# Side-chain preferences at a nanobody–pyruvate kinase interface

Target, pyruvate kinase from Bacillaceae (possibly a single domain of it): MRNGVYTIDSIEKGQAKLLWREDESVEELMPIEKLGDAAKEGDLVRIESSETDVKIEFLKEETESIKEKIKAIKEQLLKRNQ

Starting nanobody: QVQLQESGGGLVQAGGSLRLSCAASGRISSIDLWGWFRQAPGKEREFVAAIGSGSGDTNYADSVKGRFTISRDNAKNTVYLQMNSLKPEDTAVYYCAAVIVTLRGDVGVYWGQGTQVTVSS

Co-folded model of the target and the binder:
Amino acid sequence: MRNGVYTIDSIEKGQAKLLWREDESVEELMPIEKLGDAAKEGDLVRIESSETDVKIEFLKEETESIKEKIKAIKEQLLKRNQ
Amino acid sequence: QVQLQESGGGLVQAGGSLRLSCAASGRISSIDLWGWFRQAPGKEREFVAAIGSGSGDTNYADSVKGRFTISRDNAKNTVYLQMNSLKPEDTAVYYCAAVIVTLRGDVGVYWGQGTQVTVSS
């Protein structure tokens, strides 16, 4: 799988679907066991693949920043206070 | 950079259904939020539906809840709006929008050109 930052798009039947942030038409499936118990949909992960191993780093600060910005946009869309 | 193109609009009788599509092309990074908006003649553009990342991350305007369903197919860089139980009041030009947030936190908002939906009684 390509190195770089992925979004966890969905988790179903023990499989996580990862979308490559450089081009989200690039999908990868990963067993949830490799990501660990804390993995959630919407999390960003940096992946480094080798011939024998896959290293996974959760990008917590970037994940929260994006989630906060999207939440603010959605709140603005859904309501107006006068 | 990113171009959005809506399709699937047309003329339909009240009570009918339509499915709108919006496809992104160009150099597309991860889209963090898709939205559908509409504008009827002489009115302001209004929010219809949004879908973000993750399961169940949807929001609807009260006027369409229970009748419209937003969904996305990320492999195709496409968002859909399934519109059921259409009413004449749903007549409008429908626009899709995409929001991309970079890892640096910059926000980009992109709009389509619109597709006409006309609901006749």
């Amino acid at each position: 799988m390509r190195n770089g930052v992925y979004t966890i798009d969905s988790i179903e039947k023990g499989q996580a679907k990862l979308l490559w942030r450089e081009d989200e038409s690039v999908e990868e499936l990963m067993p949830i066991e490799k990501l660990g118990d804390a993995a959630k949909e919407g999390d960003l992960v940096r992946i480094e693949s080798s011939e024998t191993d896959v290293k996974i780093e959760f990008l917590k600060e970037e994940t929260e920043s994006i989630k906060e910005k999207i939440k603010a946009i959605k709140e603005q869309l859904l309501k107006r206070n006068q | 950079q990113v171009q959005l193109q809506e399709s699937g609009g047309g003329l339909v009788q009240a009570g009918g259904s339509l499915r709108l599509s919006c496809a992104a092309s160009g150099r597309i990074s991860s889209i963090d939020l898709w939205g559908w908006f509409r504008q009827a003649p002489g009115k302001e553009r209004e929010f219809v539906a949004a879908i973000g990342s993750g399961s169940g991350d949807t929001n609807y305007a009260d006027s369409v809840k229970g009748r419209f369903t937003i969904s996305r197919d990320n492999a195709k860089n496409t968002v859909y709006l399934q519109m059921n139980s259409l009413k004449p009041e749903d007549t409008a030009v429908y626009y899709c929008a995409a929001v991309i947030v970079t890892l640096r936190g910059d926000v980009g908002v992109y709009w389509g050109q619109g597709t006409q939906v006309t609901v006749s009684s």

The site on the target combines a helical face running from I66 to N81, strand residues including V5, T7, D9 and L19, and a loop in which R21 precedes the acidic E22, D23 and E24. At the start, the binder's CDR1 and CDR3 meet R21 and the helix, while its framework residues F37 and F47 rest against the helix near L77.

All structures, and the effect of every sequence change, are inferred by computation rather than measured. Each step makes one substitution in the baseline, the best design up to that point. Both chains are numbered sequentially, without an antibody numbering scheme.

## CDR1 and CDR3 around the target's R21

The first step is S30Y in CDR1, where the serine lies against the target's R21 and shares a backbone hydrogen bond with it. After this substitution, the binder is predicted to hold the target more tightly, and the variant becomes the baseline. The tyrosine keeps the serine's contacts, packs against the target's T7 and L19, and hydrogen-bonds to D9. A ring with a polar tip plausibly suits this partly greasy, partly charged strand surface.

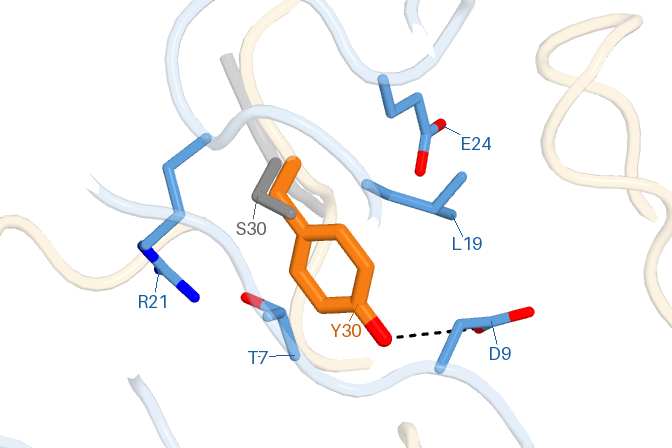
S30Y beside the target's T7, D9, L19, R21 and E24, with the old side chain gray, the new one orange and target residues blue. The close-ups each come from a single predicted structure, whose polar contacts are dashed; the discussion ignores those that don't recur across predictions.

The binder's D32 forms a salt bridge with the target's R21 and touches I66 and I70. If D32N is introduced, the computed verdict is severe impairment. The variant has no dependable placement on the target. Since asparagine keeps roughly the shape of aspartate but lacks its charge, the salt bridge is probably important.

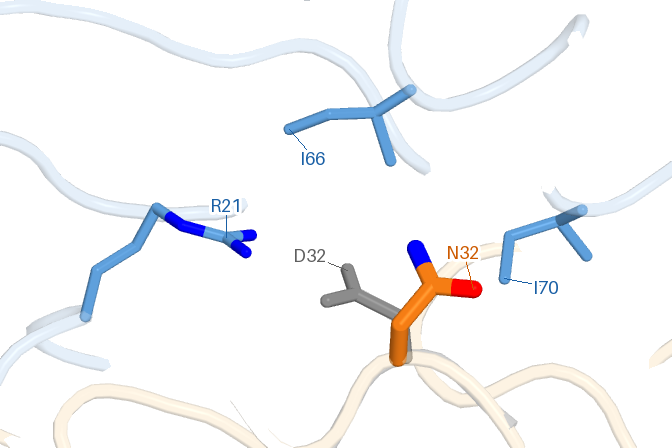
D32N, laid onto the baseline pose, with the target's R21, I66 and I70.

In CDR3, V101 packs against the target's I66 and I70, and its backbone hydrogen-bonds to R21. Modelled binding is neither helped nor hurt appreciably by V101I, so valine stays. Isoleucine preserves these contacts and also reaches the target's K69, suggesting room for an extra carbon but little reward for it.

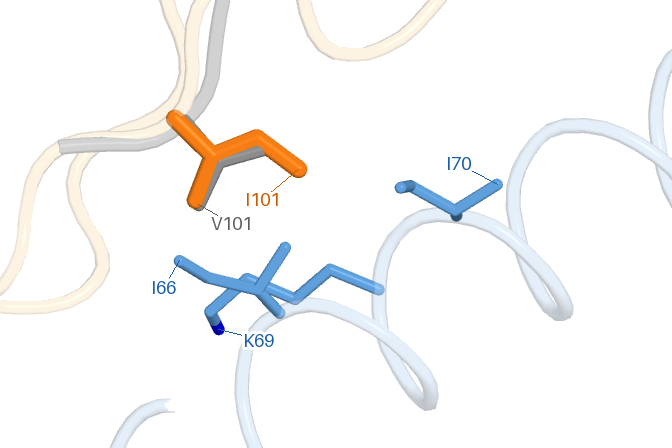
V101I with the target's I66, K69 and I70.

## The helical face

G52R places an arginine in CDR2, where glycine makes no lasting contact with the target. The binder is then expected to hold on far more loosely than the baseline. No reliable complex emerges, so the cause is uncertain, but a long cation may be both crowded and repelled beside the lysine-rich helix.

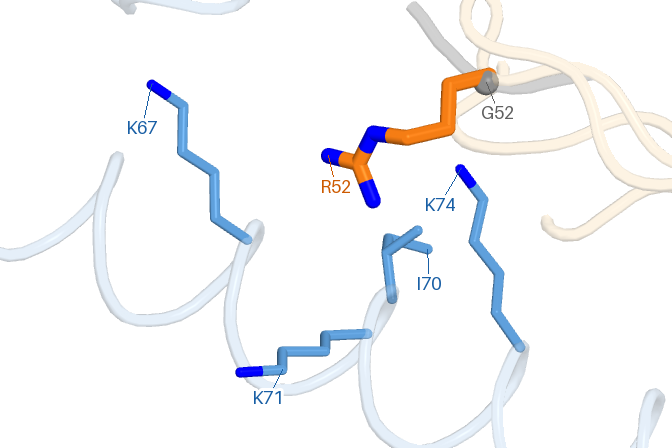
G52R, superimposed on the baseline pose, with the target's K67, I70, K71 and K74.

L33E replaces a CDR1 leucine that rests on the target's I70 and K74. The predicted result is a large impairment, with no well-defined binding pose. Although glutamate could in principle pair with the lysine, the likely cost of putting a charge against I70 suggests that this position needs nonpolar packing.

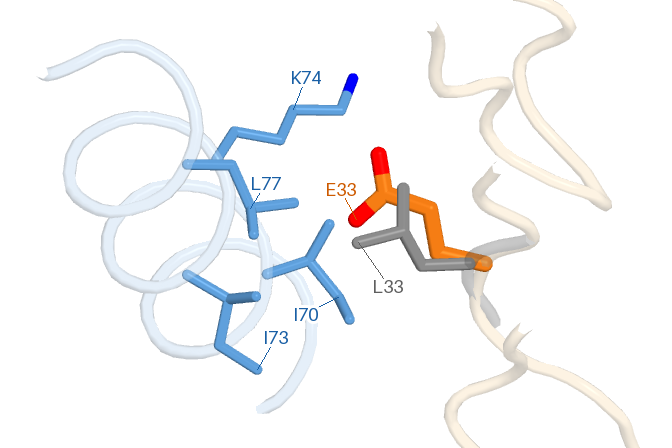
L33E, laid onto the baseline pose, with the target's I70, I73, K74 and L77.

## CDR1 along the strands and loop

Y30E exchanges the tyrosine spanning the target's T7, D9, L19 and R21 for an acid, which hurts computed binding. Glutamate gains a salt bridge with R21 and a hydrogen bond to T7, but gives up D9 and L19 and sits close to the like-charged E24. The new polar contacts apparently do not repay those costs.

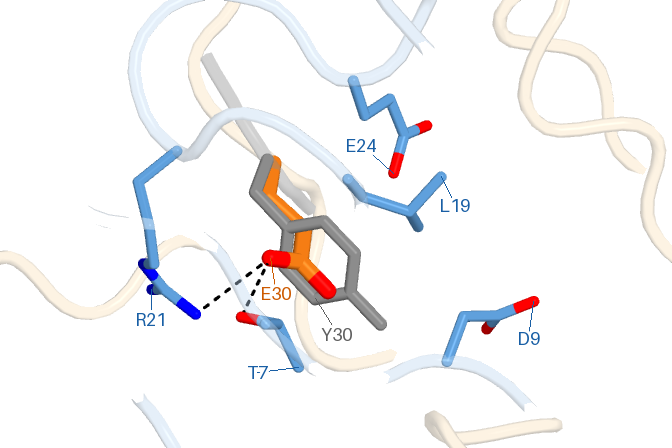
Y30E with the target's T7, D9, L19, R21 and E24.

The binder's I31 only grazes the target's E24. After I31R, the predicted hold is much looser than the baseline's. The arginine finds no stable partner despite the nearby acids, and the binder shifts: Y30 leaves the target's L19 and R21, while D32 gains a salt bridge with K74. Isoleucine may help shape CDR1, a role its sparse target contacts would not reveal.

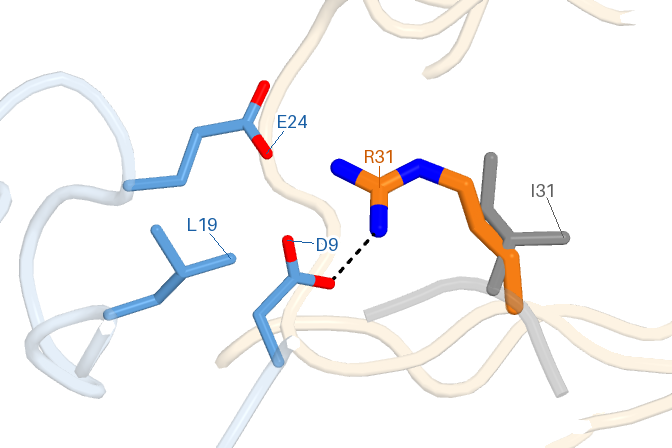
I31R, with the earlier binder laid onto the new pose, beside the target's D9, L19 and E24.

If Y30T is introduced in place of the ring that covers the target's strands, the modelled verdict is impairment. Threonine retains only the packing and backbone hydrogen bond with the target's R21, much like the original serine. It seems too short to reach D9 and L19.

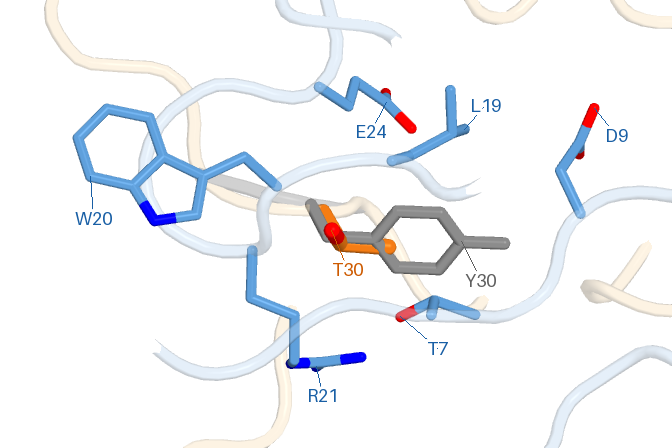
Y30T with the target's T7, D9, L19, W20, R21 and E24.

I28Y enlarges a CDR1 residue that lightly brushes the target's E22, D23 and E24. It hurts predicted binding. The tyrosine packs against E24 and hydrogen-bonds to it, but CDR2 loses the bonds from its S55 and D57 to the target's E41 and K74. A local gain may therefore be offset by poorer seating elsewhere.

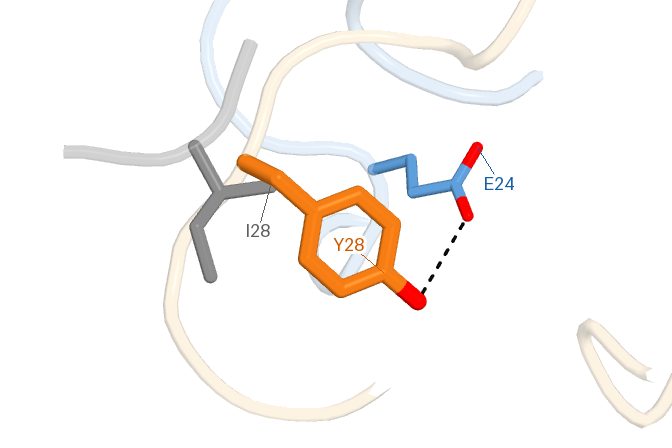
I28Y beside the target's E24.

## CDR3 and position 30 of CDR1

T102 in CDR3 has no persistent contact with the target. After T102I, the binder is predicted to grip far more loosely than the baseline, and its placement becomes unreliable. The contacts do not explain this, though the threonine might support the conformation of CDR3.

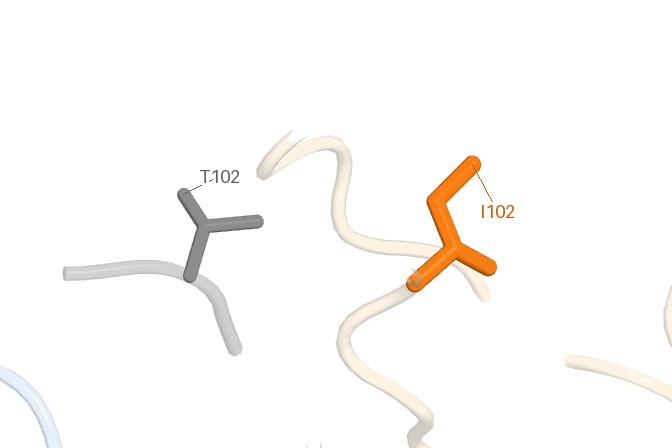
T102I, laid onto the baseline pose, with no target residue near enough to be drawn.

Y30N substitutes a small amide for the tyrosine that links the target's D9, L19 and R21. The computed verdict is impairment. Asparagine hydrogen-bonds to the target's T7 and still touches R21, but loses D9, L19 and the backbone bond to R21. Polarity alone appears insufficient here.

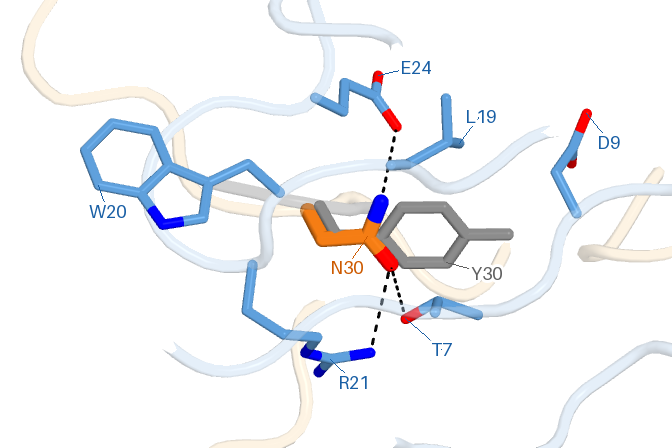
Y30N with the target's T7, D9, L19, W20, R21 and E24.

The binder's L103, in CDR3, packs against the target's V5. L103R greatly hurts modelled binding and leaves no trustworthy pose. A charged side chain is probably a poor partner for valine, and the target's R21 nearby may repel it, even with acidic residues in the vicinity.

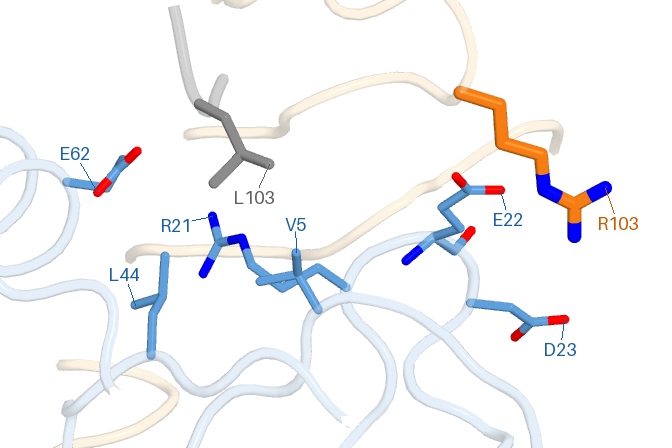
L103R, superimposed on the baseline pose, with the target's V5, R21, E22, D23, L44 and E62.

## The acidic loop and the target's K74

S29F alters a CDR1 serine that skims the target's R21, E22 and E24. After this substitution, the binder is predicted to hold on far more tightly, and the variant becomes the baseline. The phenylalanine packs against E22. Elsewhere, the binder's Y30 and I31 gain packing on the target's D9 and E24, respectively, and framework R72 hydrogen-bonds to the backbone of D9, while framework N74 loses its bond to D9. The ring may lie along the nonpolar stem of E22 and help settle CDR1 as a whole.

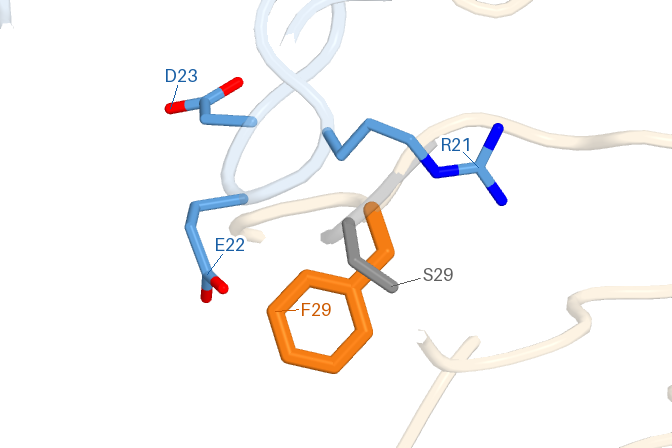
S29F with the target's R21, E22 and D23.

In CDR2, D57 forms a salt bridge with the target's K74. If D57E is introduced, the expected verdict is essentially no change, and aspartate is retained. The longer glutamate makes no consistent target contact, which suggests that this salt bridge contributes little.

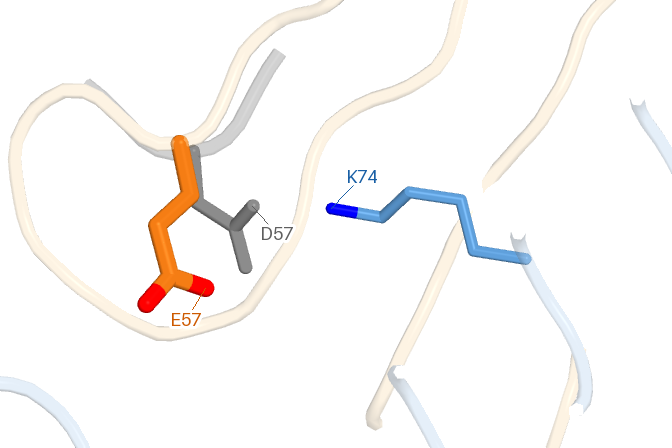
D57E beside the target's K74.

Y30G removes a side chain that now touches the target's T7, D9, L19, R21 and E24. This badly hurts computed binding. Glycine makes only glancing contact with R21 and E24, and the binder's I28 and I31 lose their backbone hydrogen bonds to E24. Lost packing and greater flexibility probably loosen the neighbouring stretch of CDR1.

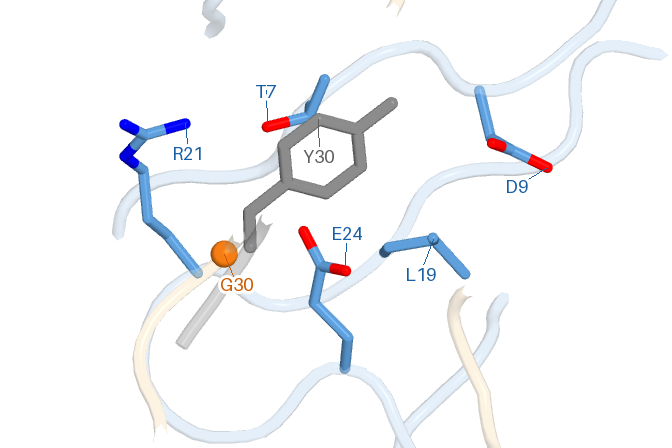
Y30G with the target's T7, D9, L19, R21 and E24.

F29A trims the ring resting on the target's E22 to a methyl group. The modelled hold is then far looser than the baseline's. Alanine scarcely meets the loop, and the binder's Y30 and I31 both lose contact with the target's E24. This supports the inference that the ring helps position its neighbours.

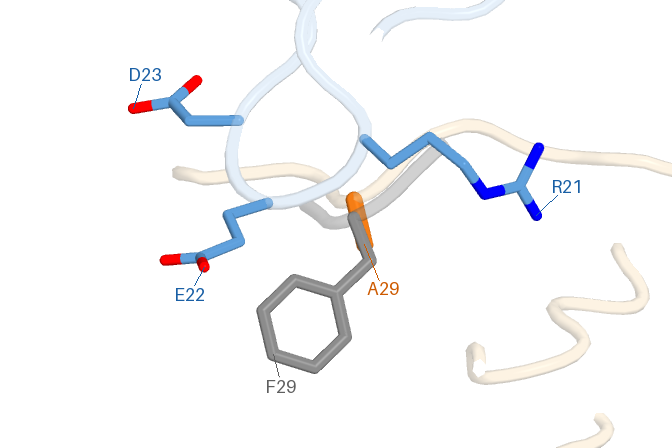
F29A with the target's R21, E22 and D23.

Y30F deletes only the hydroxyl of the tyrosine that hydrogen-bonds to the target's D9. The predicted verdict is a large impairment. The ring still packs against T7, L19, R21 and E24, but no longer engages D9. The binder's R72 also loses its bonds to D9, and I28 its backbone bond to E24. Taken together, the variants at position 30 suggest that both the ring's reach and its hydroxyl are needed.

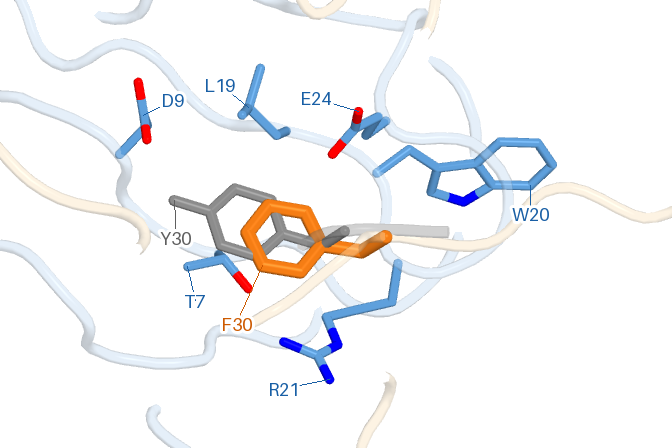
Y30F with the target's T7, D9, L19, W20, R21 and E24.

F29I puts a branched aliphatic side chain in place of the ring on the target's E22. It sharply hurts predicted binding, and no credible complex is obtained. With serine and alanine also inferior, the preference may be for a broad, flat side chain rather than for hydrophobicity alone.

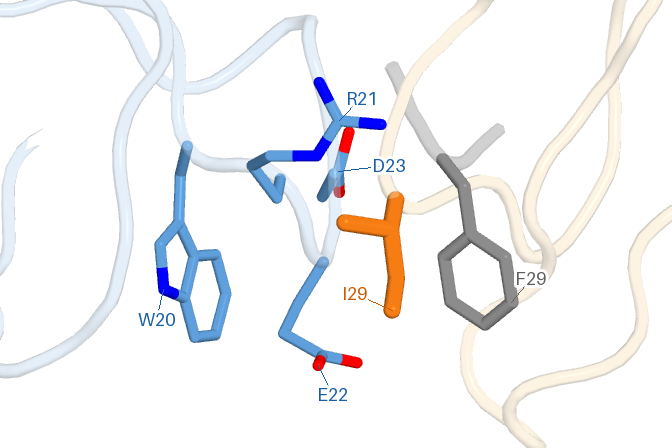
F29I, laid onto the baseline pose, with the target's W20, R21, E22 and D23.

## The assembled interface

The best design overall carries S29F and S30Y. Its interface is modelled with confidence, and its predicted binding is far better than that of the starting nanobody.

Final sequence: QVQLQESGGGLVQAGGSLRLSCAASGRIFYIDLWGWFRQAPGKEREFVAAIGSGSGDTNYADSVKGRFTISRDNAKNTVYLQMNSLKPEDTAVYYCAAVIVTLRGDVGVYWGQGTQVTVSS

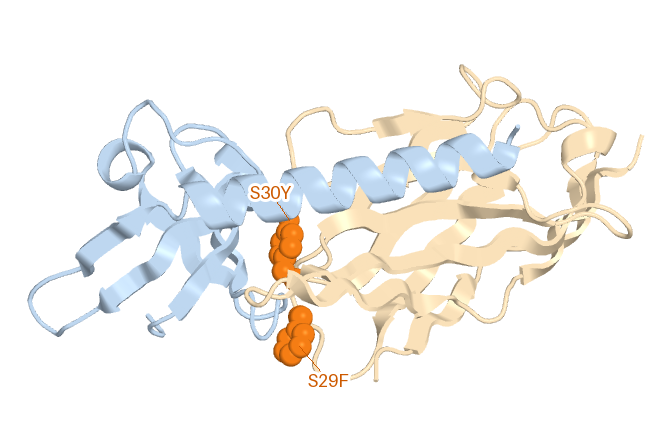
The final complex, with the target pale blue, the binder pale orange and the side chains that differ from the start as orange spheres.

The predictions favor an interface centred on CDR1. Binder position 29 prefers phenylalanine against the target's E22, and position 30 prefers tyrosine, whose ring covers T7, L19 and R21 while its hydroxyl reaches D9. Position 32 calls for a negative charge opposite the target's R21, and positions 33 and 103 for nonpolar side chains against I70 and V5, respectively. Position 101 accepts valine or isoleucine on the helix, and position 57 either acid. The framework contacts of F37 and F47 with the target's L77 persist but remain untested.

The predictions disfavor arginine at binder positions 31, 52 and 103, glutamate at 33, asparagine at 32, tyrosine at 28, and any of the tested replacements for the two aromatic residues at 29 and 30. They also favor keeping I31, G52 and T102, whose substitution is costly even though they make little or no contact with the target in the starting design.